# A nanobody against a Streptomyces antitoxin, change by change

The nanobody covered a surface rich in alanine, threonine and valine, made up of helices, short stretches of strand and the loops between them, with a few charged side chains among them. This surface belonged to the target, a prevent-host-death family antitoxin from a Streptomyces type II toxin-antitoxin system.

Target sequence: METTSGSADDLRSGWSPVLTRVRLKAAHHVVTRHGHAAAVLVPAAWHAQAGGTVTDTITAETAVRGLSDLLDRAQGGEHVAVTHRGKPAAVAVPPEWHAQTTSSAPDDRADTTAQAVTDPT

Starting nanobody: QVQLQESGGGLVQPGGSLRLSCAASGFTLSDAANYWVRQAPEKGLEWVSTIYPDSDTTYYKDSVKGRFTVSRDNAKNTLYLQMNSLKPEDAAQYYCAAPVRIHGKVEIYRGQGTQVTVSS

This is the structural model for those sequences.
Amino acid sequence: METTSGSADDLRSGWSPVLTRVRLKAAHHVVTRHGHAAAVLVPAAWHAQAGGTVTDTITAETAVRGLSDLLDRAQGGEHVAVTHRGKPAAVAVPPEWHAQTTSSAPDDRADTTAQAVTDPT
Amino acid sequence: QVQLQESGGGLVQPGGSLRLSCAASGFTLSDAANYWVRQAPEKGLEWVSTIYPDSDTTYYKDSVKGRFTVSRDNAKNTLYLQMNSLKPEDAAQYYCAAPVRIHGKVEIYRGQGTQVTVSS
Repeated sequence: METTSGSADDLRSGWSPVLTRVRLKAAHHVVTRHGHAAAVLVPAAWHAQAGGTVTDTITAETAVRGLSDLLDRAQGGEHVAVTHRGKPAAVAVPPEWHAQTTSSAPDDRADTTAQAVTDPT
Repeated sequence: QVQLQESGGGLVQPGGSLRLSCAASGFTLSDAANYWVRQAPEKGLEWVSTIYPDSDTTYYKDSVKGRFTVSRDNAKNTLYLQMNSLKPEDAAQYYCAAPVRIHGKVEIYRGQGTQVTVSS
């Protein structure tokens, strides 16, 4: 697993190369804000296999335009998918979730889909 | 009045097939990703499959790849899971799950589930 890191400001100006590496090279990209991890951009396929669930799906243009909002949502526990040409390419996830998920064997991993699911009745 | 209603479960022999349905009301399934999850006795919920709004991007737990197919009929607002070559380890209560926006907050909701039993 390749992992890269950069600030939110670096990401804002270098969005396309980062998204391309996540989408095509399966890289994980840590986004920092004020020196602390605010979110991790992960491949959509990896995220699904890890049992993650998204609460929203947005375009790359929306993500860049509202990057502070995206990072706030991830720090608040949301997983937000970002599309490339209408297809899911990356998911912004909470750094804590990412750390827990990557430190566990796949069979021992807590299923975050199950943890997020609510019975509406 | 958000509701998800699963159906189509039943008893089958190993190697058999079932098609599960999940009818949604009060919201549109295709606005977000949708999920199938399952729960075996005395175990936690387990992710099975994901389908994204484009209807073409799908993901599966490794143990069901090639045997299960998720699909969605947007006109009927209904999610499906075609399950082929069923094994005893697939026996579980199956739920569909989807994000729902209520009062500005988004949560992942599920229905009451449908039971799949596989016995020789």

Nothing was measured at the bench: all structures and effects on binding were a model's predictions. Residues are numbered sequentially along each chain, not by an antibody scheme. Each step altered the template, meaning the best design up to that point, and every change was in the binder.

## Step 1: V106P

V106P, in CDR3, was predicted to stabilize the complex. Valine had rested against target T55; proline kept that contact and also reached target E78. Proline restricts the backbone and may have steadied the loop, outweighing losses elsewhere, including a backbone hydrogen bond from binder W47 to target D111. This variant became the template.

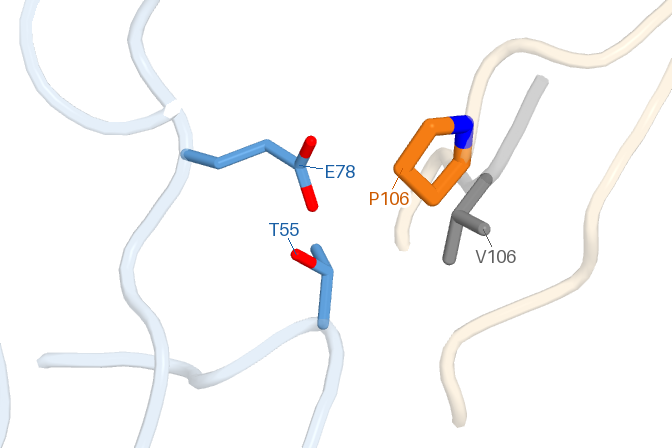
V106P beside target T55 and E78, with the old side chain gray, the new one orange and target residues blue. Each close-up shows one of several predicted models, with close polar atoms joined by dashes; the text follows the consensus of the predictions, so the two can differ.

## Step 2: I108T

The CDR3 change I108T was predicted to destabilize the complex. Threonine preserved the backbone hydrogen bond with target T118 but gave up isoleucine's packing against target T53 and V117. It was probably too short and polar for that space, and I108 stayed.

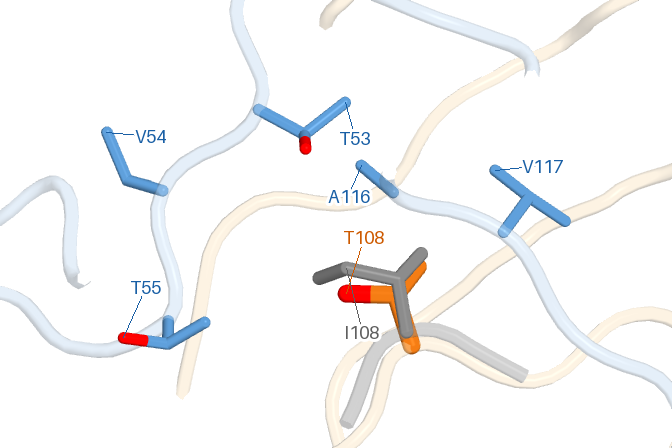
I108T near target T53, T55 and V117.

## Step 3: Y109H

With Y109H, also in CDR3, predicted stability was essentially unchanged. Tyrosine had lain against target T118, whereas histidine met target T121, apparently an even trade along the target's tail. The change was not carried forward.

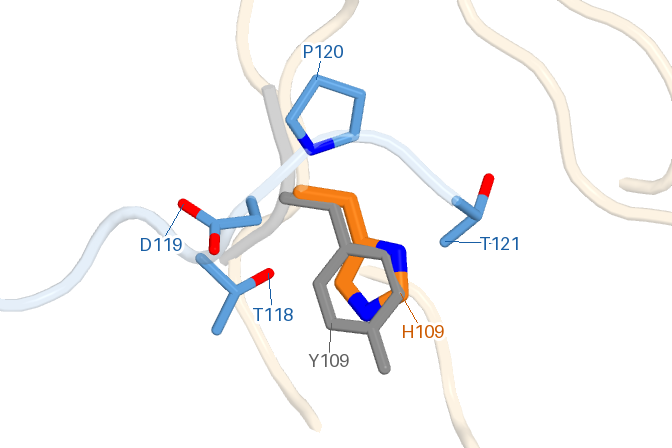
Y109H alongside target T118 to T121.

## Step 4: Y52F

Y52F removed a hydroxyl from CDR2 and was predicted to destabilize the complex. Tyrosine had touched target A81 and P88, but phenylalanine held only P88. The hydroxyl seemed to give the ring useful reach across these strand residues, and the template kept it.

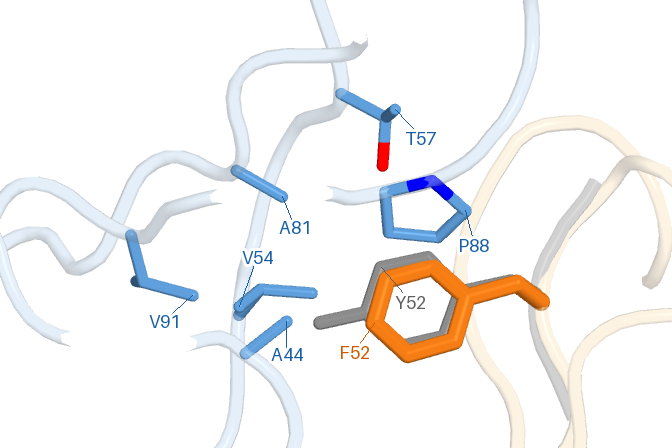
Y52F facing target V54, A81 and P88.

## Step 5: Y59D/E107F

Together, Y59D/E107F were predicted to destabilize the complex severely. In CDR2, Y59 had covered the helical target residues A44, A45 and A48, while E107 in CDR3 had only grazed target T118. The variant could not be placed reliably and was dropped. A carboxylate would suit those alanine methyl groups poorly, although neither change was tested alone.

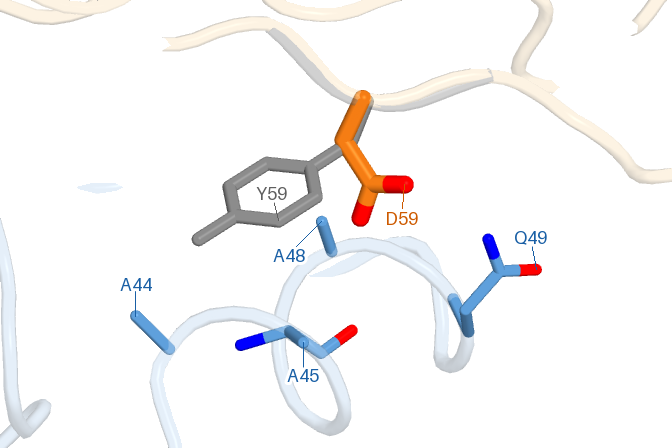
Y59D laid onto the template's pose, near target A44, A45 and A48.

## Step 6: D56G

D56G, in CDR2, was predicted to leave the complex about as stable as before. Aspartate had merely brushed target K87, and glycine made no lasting contact, so there was probably little to lose. The template retained D56.

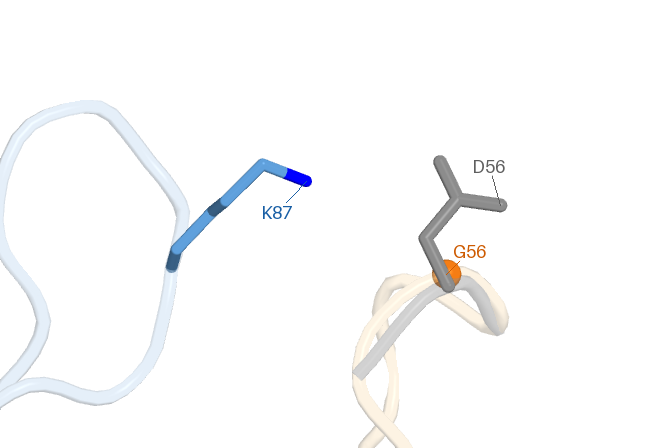
D56G near target K87.

## Step 7: D54E

Lengthening an acidic CDR2 side chain with D54E was predicted to stabilize the complex. Aspartate had formed a salt bridge with target K87, yet glutamate had no persistent partner. Binder Y59 gained packing against target P88, perhaps because the loop settled differently, but the contacts did not clearly explain the gain. D54E joined V106P in the template.

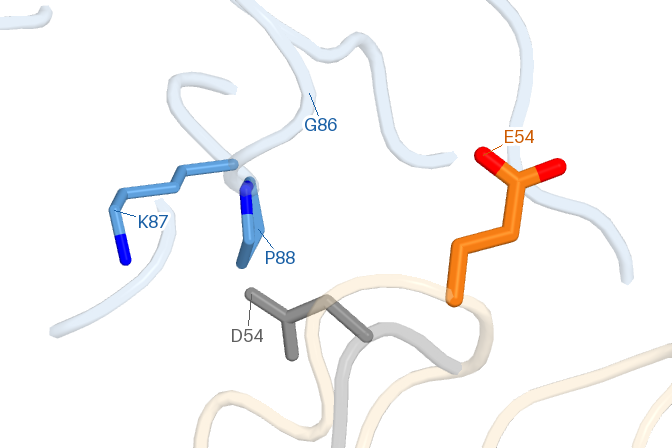
D54E beside target G86, K87 and P88.

## Step 8: Y52N

Y52N was predicted to destabilize the complex greatly. In this template the tyrosine spanned target V54, A81 and P88; with asparagine, no dependable binding arrangement emerged. A small polar amide presumably could not cover that nonpolar patch, and Y52 remained.

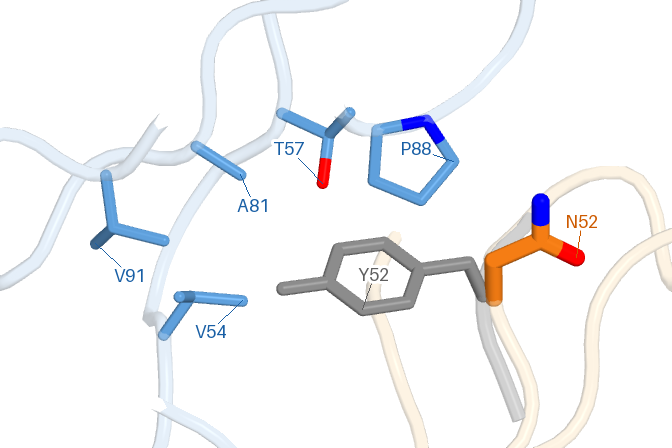
Y52N superimposed on the template's pose, with target V54, A81 and P88.

## Step 9: Y52L

For Y52L, the prediction was a strongly destabilized complex. The binder's placement became uncertain, so nothing could be said of leucine's contacts with target V54, A81 and P88. Hydrophobicity alone seemed insufficient, pointing to a need for tyrosine's flat ring and length. The template was unchanged.

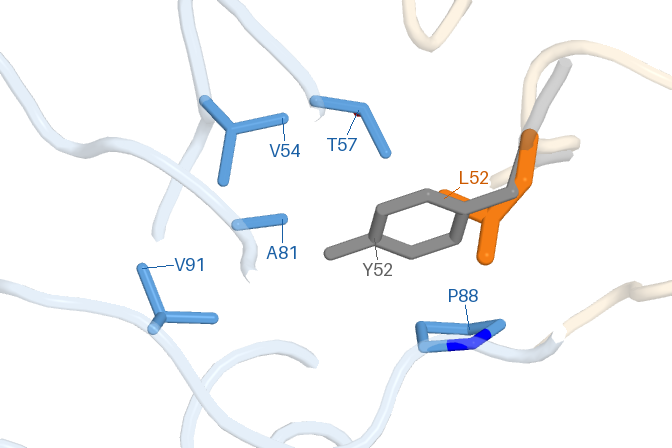
Y52L laid onto the template's pose, facing target V54, A81 and P88.

## Step 10: Y59W

Y59W enlarged a CDR2 ring and was predicted to destabilize the complex sharply. Tryptophan kept tyrosine's contacts with target A45, A48 and P88 and added A44, while binder P53 lost target T57. The extra bulk may have displaced the loop, though these contacts hardly accounted for so large a penalty. Tyrosine was retained.

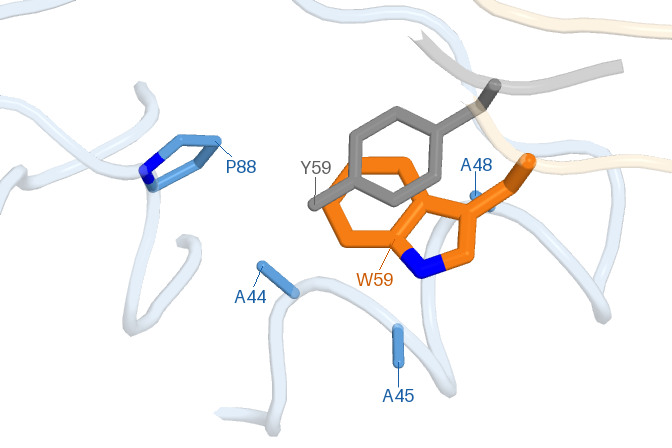
Y59W against target A44, A45, A48 and P88.

## Step 11: I108L

An exchange of isomers, I108L, was predicted to destabilize the complex. Isoleucine had contacted target T53, T55 and V117 and shared a backbone hydrogen bond with target T118. Leucine touched only target A114. Since the two are equal in size, shape probably mattered here, and the template kept isoleucine.

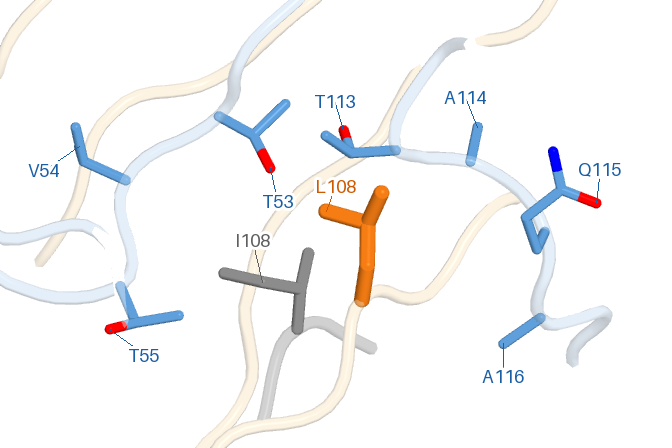
I108L among target T53, T55 and A114.

## Step 12: Y52W/P106V

The pair Y52W/P106V was predicted to destabilize the complex heavily. Binder Y52 had covered target V54, A81 and P88, and binder P106 had met target T55 and E78; the variant had no trustworthy pose. Undoing step 1 probably cost something, and tryptophan may have been too bulky, but their shares could not be separated. Neither change was kept.

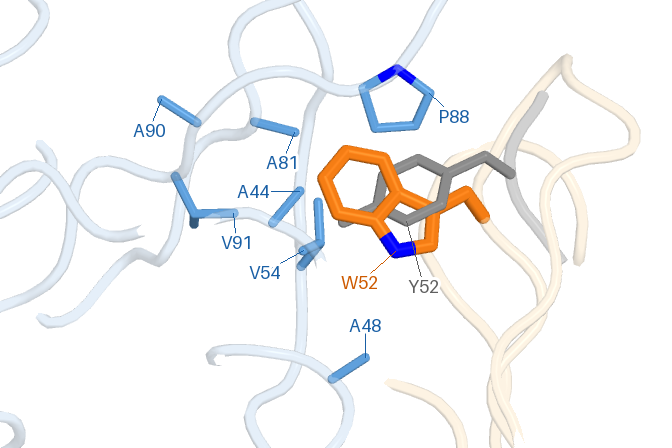
Y52W surrounded by target V54, A81, P88 and V91.

## Step 13: A32S/Y109H

A32S/Y109H, in CDR1 and CDR3, was predicted to stabilize the complex. Binder position 32 had no consistent target contact before or after, and histidine gave up tyrosine's contact with target T118. Elsewhere, binder Y52 gained target T57, so the benefit may have been indirect. Y109H alone had been neutral in step 3, but on a different template, so A32S could not take sole credit. Both changes entered the template.

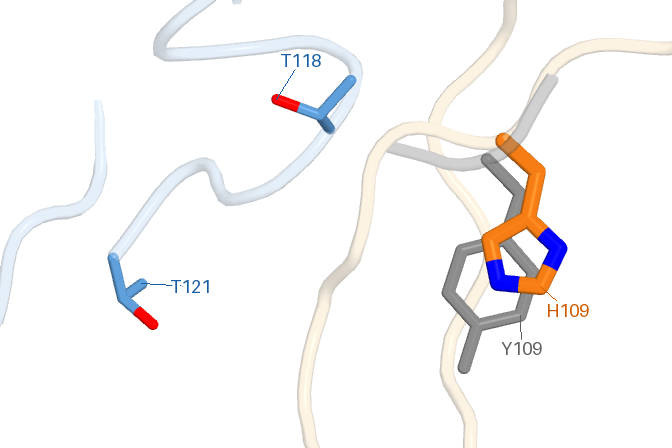
Y109H near target T118 and T121.

## Step 14: Y59R

Y59R was predicted to destabilize the complex by a wide margin. Tyrosine had lain across target A44, A45, A48 and P88, whereas the arginine variant could not be positioned with confidence. Those residues offer no partner for a charge, and a flexible chain probably replaced the ring poorly. Y59 stayed.

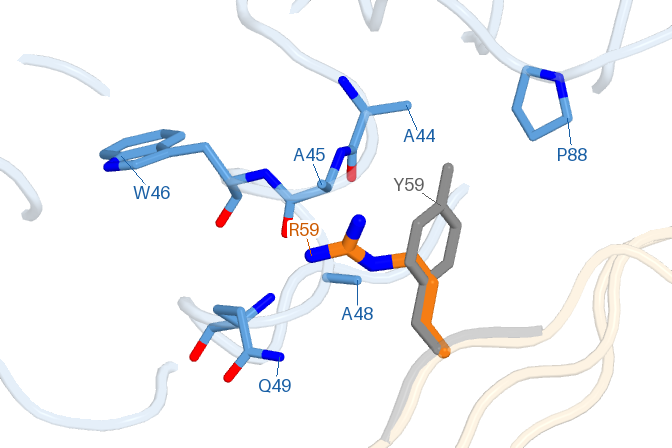
Y59R overlaid on the template's pose, near target A44, A45, A48 and P88.

## Step 15: Y35L

In CDR1, Y35L was predicted to destabilize the complex greatly. Leucine still touched target T53 but could not supply tyrosine's hydrogen bond to the backbone of target V54, a likely cause of the penalty. Binder V37, L45 and Y52 also lost packing. Gains elsewhere, including a salt bridge from binder R101 to target E78, did not compensate, and the change was discarded.

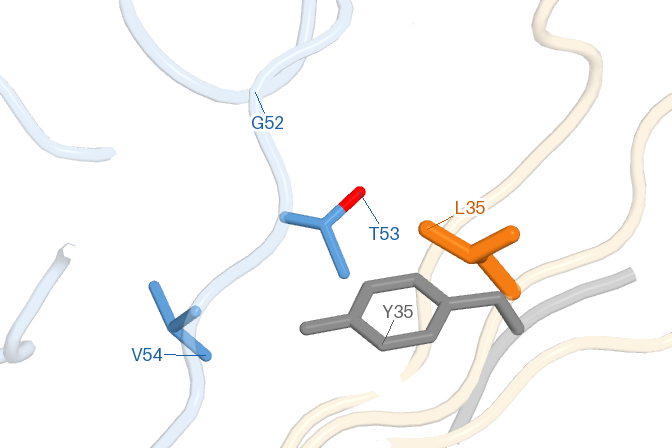
Y35L beside target G52, T53 and V54.

## Step 16: R101G/I108T

Combining R101G/I108T in CDR3 was predicted to destabilize the complex severely. Binder R101 had sat near the like-charged target R73, and binder I108 against target T53 and V117; the variant's pose was unresolved. Any relief of repulsion may have been outweighed by a looser loop and by threonine, already unfavorable in step 2. The template stood.

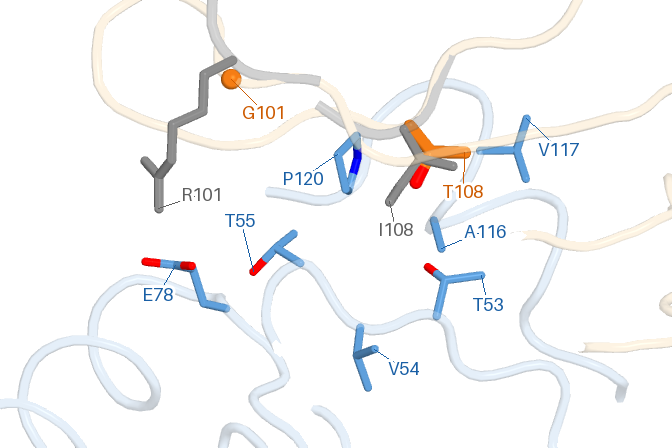
R101G/I108T laid onto the template's pose, with target T53, E78 and V117.

## Step 17: Y59F/I108V

Y59F/I108V trimmed two side chains and was predicted to destabilize the complex strongly. Phenylalanine kept target A44, A45 and A48 but lost P88. Valine retained target T53 and V117 and gained backbone hydrogen bonding with target T118. Binder Y52 lost target V54 and T57, and binder L45 lost target V117, suggesting a wider loosening that could not be assigned to either change. Both were dropped.

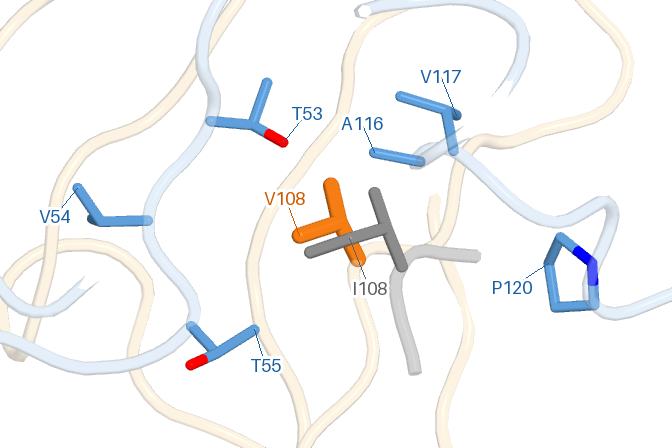
I108V near target T53, T55 and V117.

## Step 18: Y52L

On the current template, Y52L was predicted to destabilize the complex greatly, as in step 9. Tyrosine now reached target V54, T57, A81 and P88, and leucine again gave no reliable placement. The intervening changes had apparently not made the ring dispensable, and it stayed.

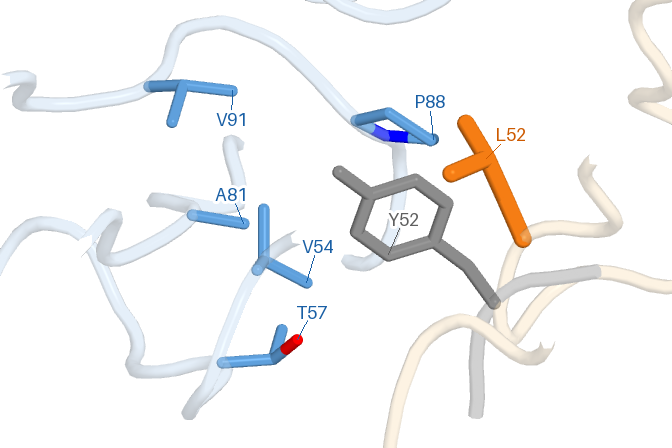
Y52L facing target V54, T57, A81 and P88.

## The resulting design

The best design was the template from step 13, carrying A32S/D54E/V106P/Y109H. It was predicted to form a far more stable complex than the starting nanobody, and its interface was modelled with confidence.

Final nanobody: QVQLQESGGGLVQPGGSLRLSCAASGFTLSDSANYWVRQAPEKGLEWVSTIYPESDTTYYKDSVKGRFTVSRDNAKNTLYLQMNSLKPEDAAQYYCAAPVRIHGKPEIHRGQGTQVTVSS

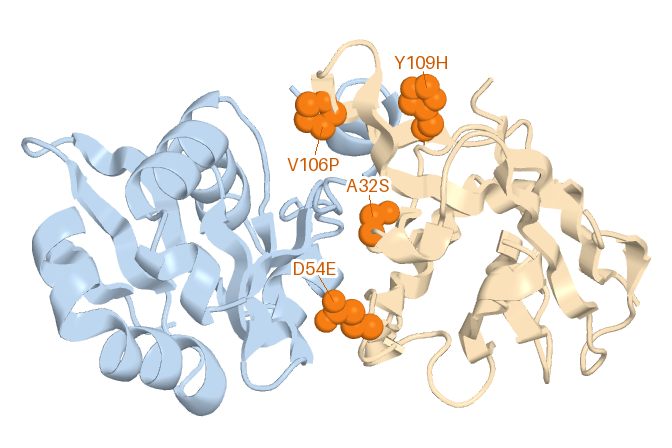
The whole final complex, with the target pale blue, the binder pale orange and the side chains of A32S/D54E/V106P/Y109H as orange spheres.

## What this target wants from a binder

The predictions favored three binder tyrosines: Y35, hydrogen-bonded to the backbone of target V54; Y52, spread over target V54, T57, A81 and P88; and Y59, covering target A44, A45, A48 and P88. In CDR3 they favored isoleucine at 108, against target T53 and V117, and proline over valine at 106. The binder's framework residues V37, L45 and W47 added packing but were never varied.

There was more freedom at the binder's margins, where glutamate was preferred to aspartate at 54, serine at 32 helped in company with histidine at 109, and glycine was tolerated at 56. The predictions argued against replacing the central tyrosines with charged, small polar or aliphatic residues. Even conservative changes such as Y52F, Y59W and I108L were disfavored, suggesting that this surface of small side chains rewarded exact shape more than added bulk or hydrophobicity.